# Designing a minibinder for a Ferroplasma HxlR-type protein

The target is an HTH hxlR-type domain-containing protein from Ferroplasma, or possibly one domain of it: MELSKILSQKHAISVLLFLSERGSVKQNELLEVIPSNLTIEKLSNSLKEAGLINITHQMMGRKIFIYSLSERGHVVALKLKEMLEAAEGIYSEKNIQEVPLNHDSQFRNLSIHGSLNALDDHIAINEINWDRSGNDRVVFVYVKLNGNNIIRLWCEVDNTYECVHTQYAWSLPDVQAMVQHQVLKVNIRKIN

The starting binder has 64 residues in three helices: GEEELDLMFEIALAFYRLSQQAGSGAEKQAYAQASVDVHALMRAQFSDEQYNAGLRRARRRHRR

Predicted complex (target, then binder):
């Protein structure tokens, strides 16, 4: 069972954070974060099977379901909250003005090598004809955090934070989302 | 600890998966940024040796 697959379900993080704030809730209270009872049932069973929530019941004329975080669910929810709060601080310190927008010809020999993976600590870039002799290479641009929690991109081949390879990385839509701390805040808060 | 690091790797991957399934470019970029930020926090909190061991464990968990 893979926790990342469980947490990547739509509304899963929002439900865990909601339960962390509210404690035990009835199903109708979960409608505040999830738009339908069918979606609640499917997601809550998945979270229960993952060991993140408890579902209990009681009789009050009819069967009423009660939802709460398990002990493991509390640990996961707390870490999620810590990471989201820390990301706000790191993101707000980023200098957006360092991202160039008008260098298409500068980047014509560059492309992403493979795909972006959340577990990688780098962006791999194909650079064709890098030596002007028809040779290609893969250039690694590493994600670095300085002592002030500012994210910087380090180019291994140029030994610098500012070169064509780091500029290319910042120009990518998936990487450029990292410069929009407010967009991250808005989207995560809307889920909550 | 090792358990905390493994949890952080799972959360980072969750944000990455959310970015791949996001319906808008802004939402996609926000989740991608969240994933990168978690990796930055892991590297700030753990040694390179711990981080690389955690990465190997995460790759084994998700190899299929």
């Amino acid at each position: 069972m893979e926790l990342s697959k469980i947490l990547s379900q739509k509304h899963a993080i929002s439900v865990l954070l909601f339960l962390s704030e509210r404690g035990s809730v009835k199903q109708n209270e979960l409608l505040e974060v999830i738009p339908s009872n069918l979606t609640i049932e499917k997601l809550s069973n998945s979270l229960k099977e993952a060991g993140l929530i408890n579902i209990t019941h009681q009789m009050m004329g009819r069967k009423i379901f009660i939802y709460s975080l398990s002990e493991r669910g509390h640990v996961v929810a707390l870490k999620l909250k810590e990471m989201l709060e820390a990301a706000e601080g790191i993101y707000s310190e980023k200098n957006i003005q360092e991202v160039p927008l008008n260098h298409d010809s500068q980047f014509r020999n560059l492309s992403i090598h493979g795909s972006l993976n959340a577990l990688d600590d780098h962006i791999a870039i194909n650079e064709i004809n890098w030596d002007r002799s028809g040779n290609d290479r893969v250039v690694f641009v590493y994600v670095k955090l300085n002592g002030n929690n500012i994210i910087r991109l380090w180019c291994e081949v140029d030994n610098t934070y500012e070169c064509v390879h780091t500029q290319y990385a910042w120009s990518l839509p998936d990487v450029q989302a990292m410069v929009q701390h407010q967009v991250l805040k808005v989207n995560i808060r809307k889920i909550n | 600890g090792e358990e905390e690091l493994d949890l952080m790797f799972e959360i980072a991957l969750a944000f990455y998966r959310l970015s791949q399934q996001a319906g808008s470019g802004a939402e996609k970029q926000a989740y991608a940024q969240a994933s990168v930020d978690v990796h930055a926090l892991m590297r700030a909190q753990f040694s390179d040796e711990q981080y690389n061991a955690g990465l190997r464990r995460a790759r084994r968990r998700h190899r299929r």

At the outset, binder helix 1 lies against a helical patch of the target that includes Ser4, Leu7, Ser8, Lys79, Leu80 and Met83. Helix 2 meets the target around Met83 and Ala87, and helix 3 reaches its Glu2. All structures and binding effects here are computed, and only experiments could confirm them. Substitutions are always in the binder, and each design is made from the current lead and compared with it.

## Helices 1 and 2

The first design changes Leu7 to Asp, where the leucine rests against target Lys79. This binder is predicted to bind less avidly than the current lead. No reliable pose emerges, so the cause is uncertain, but a short, charged side chain may be a poor replacement for nonpolar packing.

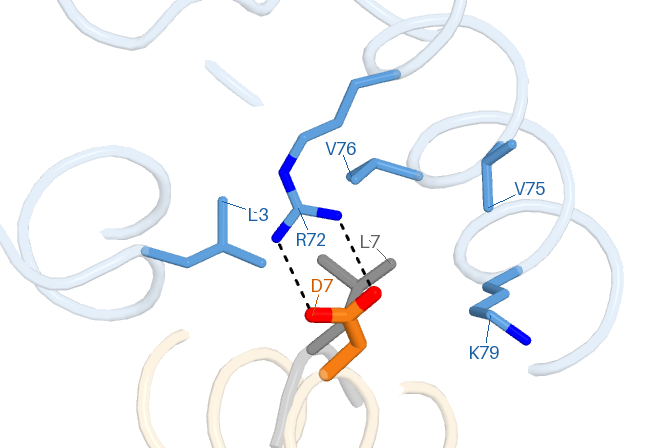
Leu7 to Asp near target Val75, Val76 and Lys79, with the old side chain in gray, the new one in orange and target residues in blue. In every panel, a dashed line is a polar contact in that particular model; the description keeps to bonds found in a majority of the models.

Ala30 to Val alters a helix 2 residue with no consistent target contact. It is predicted to make little difference to binding and is not kept. The pose moves, but valine finds no lasting partner either, which may explain why the extra bulk adds nothing.

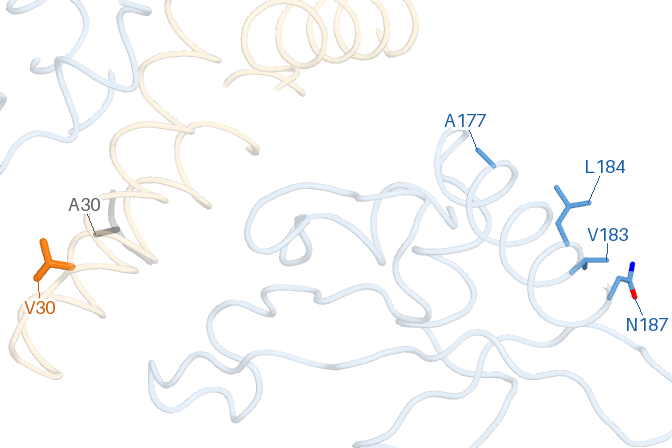
Ala30 to Val, with target Ala177, Val183, Leu184 and Asn187.

Arg17 to Tyr replaces a helix 1 arginine that lies against target Lys5 and Ser8, close to the lysine's positive charge. Adding it is expected to make binding tighter, and this design becomes the current lead. In a shifted pose, the tyrosine covers target Ser4 as well as Lys5 and Ser8. Relief of charge repulsion and the ring's broader packing may both contribute.

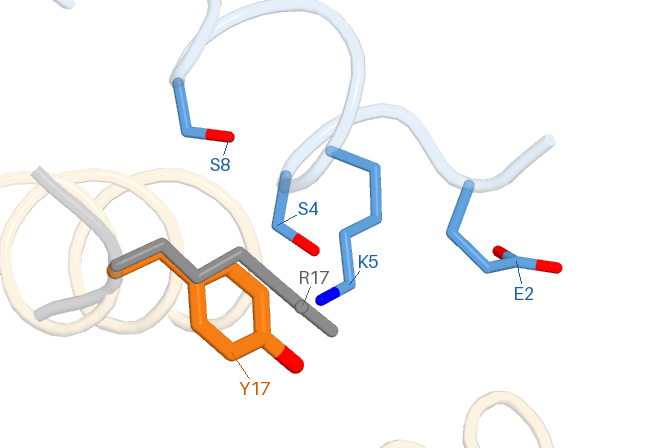
Arg17 to Tyr beside target Ser4, Lys5 and Ser8.

One turn along, Gln20 to Arg replaces a residue with no stable partner. The binder is predicted to bind far more avidly and takes over as the current lead. The pose shifts, and Arg20 packs against and hydrogen-bonds to target Tyr142 while forming a salt bridge with target Glu156. Binder Leu13 and Tyr16 also reach target Leu119, and Tyr16 meets target His122. Arginine's length and charge probably anchor the helix to this second patch, made of strands and loops.

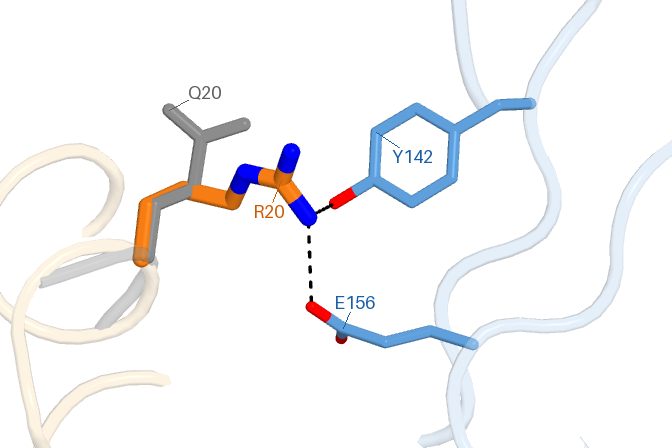
Gln20 to Arg with target Tyr142 and Glu156, the old binder overlaid on the new pose.

## Facing the target's strands and loops

Arg43 to Lys changes a helix 2 residue that only grazes target His113. It is predicted to impair binding severely and is dropped. The binder shifts, the lysine brushes target Asp174, and binder Tyr16 loses its packing against target Leu119, His122 and Phe140. The arginine's own faint contact does not explain so large an effect.

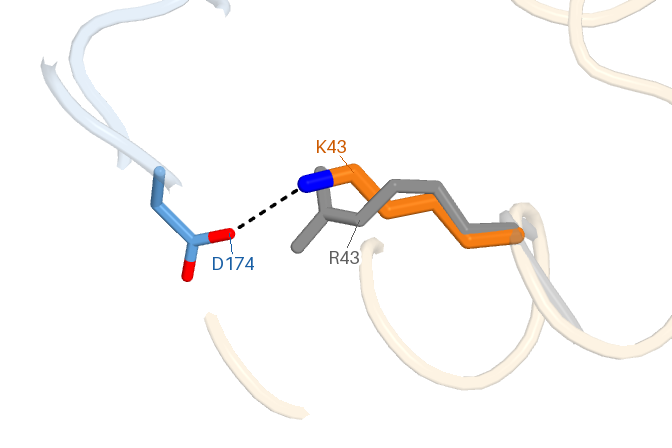
Arg43 to Lys with target Asp174, the old binder overlaid on the new pose.

Tyr16 to His replaces a helix 1 ring that sits against target Leu119, His122 and Phe140 and hydrogen-bonds to target Tyr142. The substitution is expected to make binding weaker, so tyrosine stays. Histidine holds no consistent contact in the altered pose, and binder Arg20 loses its hydrogen bond and salt bridge. The larger ring seems to help hold the arginine near its partners.

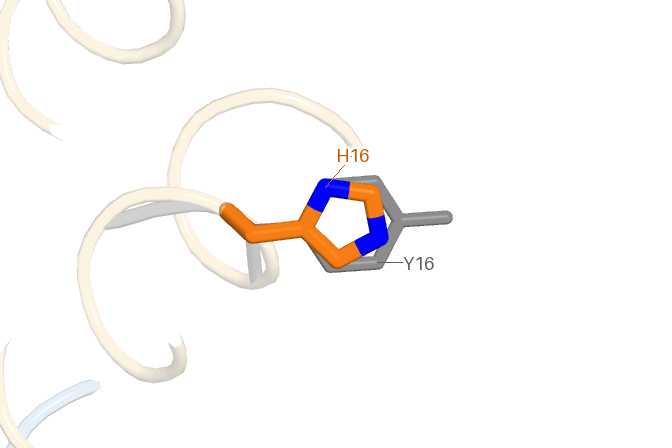
Tyr16 to His, with the old binder overlaid on the new pose.

## Around target Lys79 and Met83

Val38 to Ser changes a helix 2 residue in contact with target Met83. This binder is predicted to bind about as avidly as the current lead, which stays in place. Serine only skims the methionine, while binder Phe15 gains contact with target Leu80 and binder Tyr16 loses its hydrogen bond. The valine's packing appears dispensable.

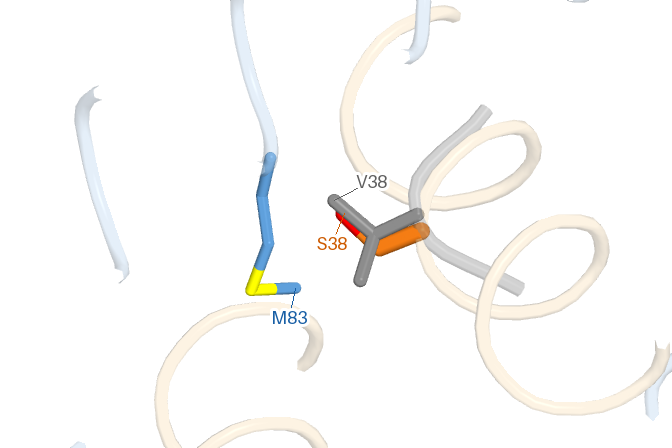
Val38 to Ser beside target Met83.

Leu41 to Ile reshapes a helix 2 side chain that touches target Met83, Ala86 and Ile90. It is predicted to impair binding and is set aside. Isoleucine keeps the first two contacts but misses Ile90, and binder Tyr16 and Arg20 lose their hydrogen bonds to target Tyr142. Branching nearer the backbone probably fits this surface less well.

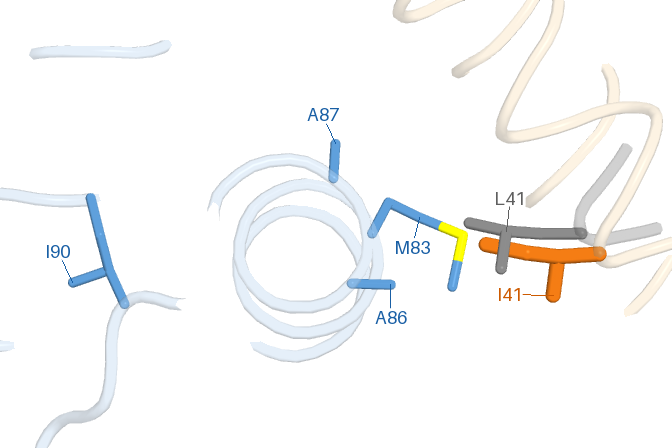
Leu41 to Ile among target Met83, Ala86, Ala87 and Ile90.

Leu7 to Glu returns to helix 1, where the leucine now lies against target Val76 and Lys79. Adding it is expected to make binding much weaker, and leucine is retained. Glutamate still touches the lysine, but binder Glu4 and Ile11 no longer pack against it. Both acids fare poorly here, suggesting that nonpolar contact matters more than a charge opposite to the lysine's.

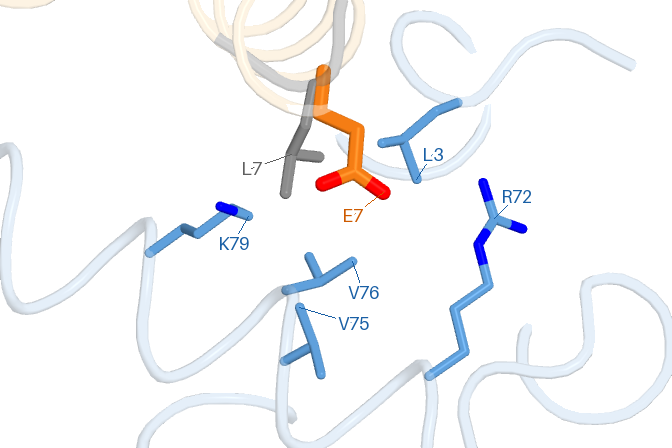
Leu7 to Glu near target Val75, Val76 and Lys79.

## Target Val138 and its surroundings

The next design pairs Arg20 to Asn with Val36 to Ala. The arginine engages target Tyr142 and Glu156, and the helix 2 valine touches target His113 and Val138. This binder is predicted to bind less avidly than the current lead, and neither substitution is kept. The pose moves, and neither shorter side chain holds a contact. Lost reach is a likely cause, though the two effects cannot be separated.

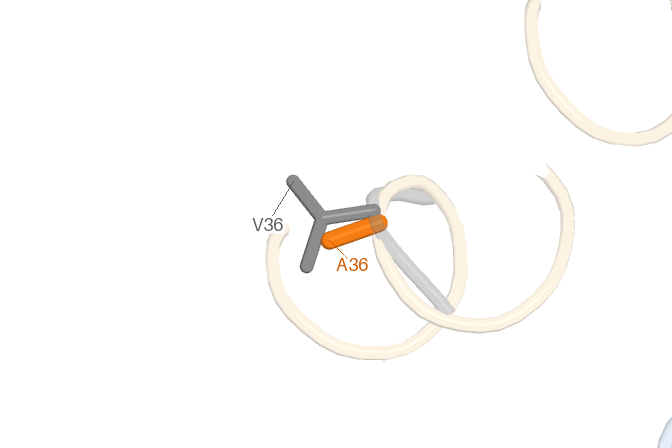
Val36 to Ala, with the old binder overlaid on the new pose.

Gln33 to Arg comes together with Val38 to Ser, both on helix 2. The glutamine touches target Val138, and the valine touches target Met83. The pair is predicted to improve binding, and both pass into the current lead. Arg33 hydrogen-bonds to target Asn126, while Ser38 hardly reaches the methionine. Since the serine alone makes little difference, the gain probably comes from the arginine and its new polar contact.

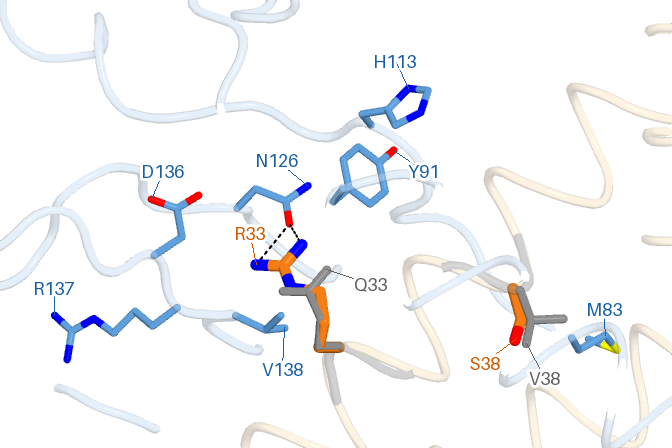
Gln33 to Arg and Val38 to Ser, with target Met83, Asn126 and Val138.

Val36 to Tyr enlarges a side chain that now rests only on target Val138. Adding it is expected to leave binding about the same, so valine stays. Tyrosine spreads over target Tyr91, Ile112, His113, Ala124, Asn126 and Val138 and hydrogen-bonds to target Glu98. These contacts do not explain the lack of gain, though the cost of burying polar groups might offset them.

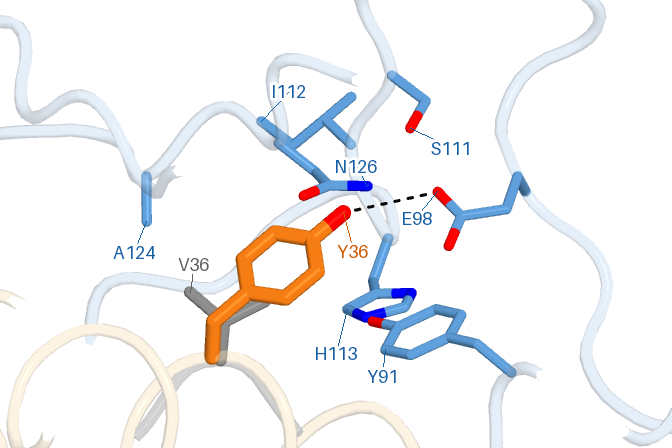
Val36 to Tyr among target Tyr91, Glu98, Ile112, His113, Ala124 and Asn126.

## Contacts across the three helices

His62 to Phe changes the helix 3 residue lying against target Glu2. This binder is predicted to bind about as avidly as the current lead and is not carried forward. Phenylalanine adds contact with target Ala118, while binder Glu10 loses both a hydrogen bond to target Ser4 and a like-charge approach to target Glu2. Small gains and losses may cancel.

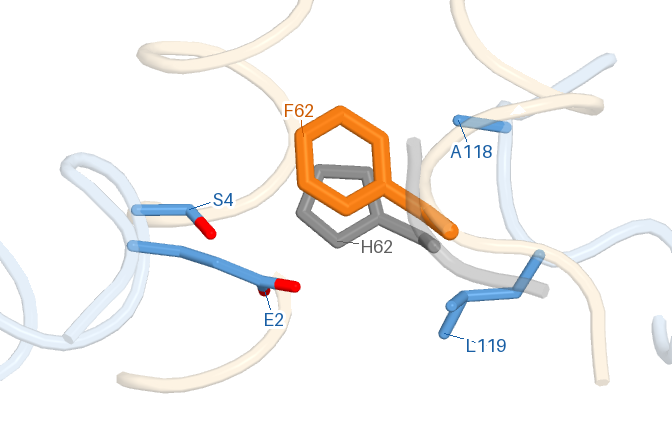
His62 to Phe near target Glu2, Ser4, Ala118 and Leu119.

Met8 to Phe and Phe15 to Tyr are made together on helix 1. The methionine touches target Lys79 and Met83, and Phe15 nestles against target Ile13, Leu80 and Leu84. The pair is predicted to impair binding and is dropped. Phe8 keeps both partners, but Tyr15 retains only target Ile13. A hydroxyl may suit that nonpolar patch poorly, although neither substitution is tested alone.

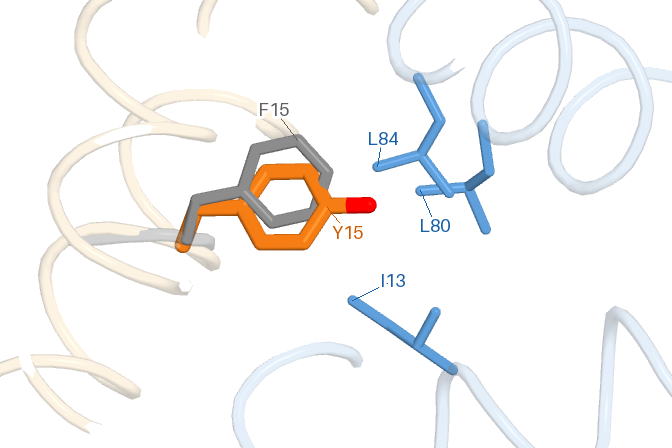
Phe15 to Tyr beside target Ile13, Leu80 and Leu84.

Ala32 to Met lengthens a helix 2 side chain that sits against target Val138 and Phe140. Adding it is expected to make binding weaker, so alanine remains. The pose shifts, methionine finds no stable partner, and binder Tyr16 and Arg33 lose their hydrogen bonds to the target. There is probably too little room here for a long side chain.

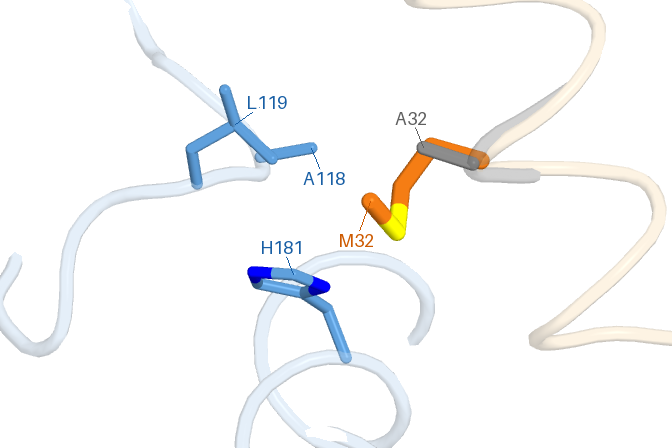
Ala32 to Met with target Ala118, Leu119 and His181, the old binder overlaid on the new pose.

## The whole interface

The best design carries Arg17 to Tyr, Gln20 to Arg, Gln33 to Arg and Val38 to Ser. It has a confidently modelled interface and is predicted to bind far better than the starting binder.

Its sequence is: GEEELDLMFEIALAFYYLSRQAGSGAEKQAYARASVDSHALMRAQFSDEQYNAGLRRARRRHRR

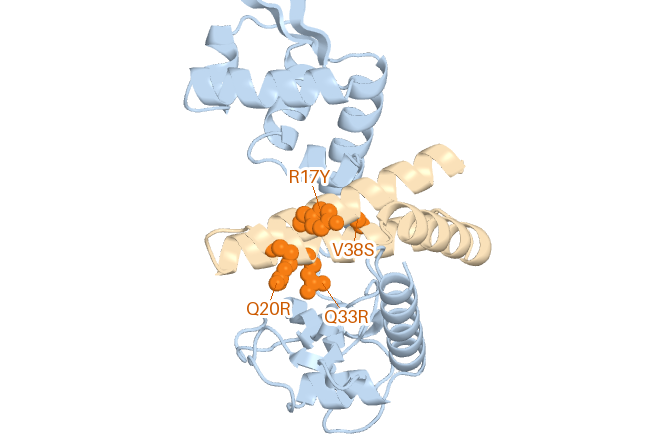
The final complex, with the target in pale blue, the binder in pale orange and side chains that differ from the start as orange spheres.

The predictions favor a binder that spans two patches. Against the target's helices, they favor nonpolar side chains, namely binder Leu7, Leu41 and, less certainly, Phe15. Binder position 17, beside target Lys5, does better with neutral tyrosine than with arginine. Against the strands and loops, they favor an aromatic Tyr16, a small Ala32, and long arginines at binder positions 20 and 33 that reach target Tyr142, Glu156 and Asn126.

The predictions argue against acids at binder position 7, histidine at 16, bulk at 32 and isoleucine at 41. They also disfavor lysine at 43, for unclear reasons. Position 38 tolerates serine, and the larger side chains tried at 36 and 62 add contact without improving predicted binding.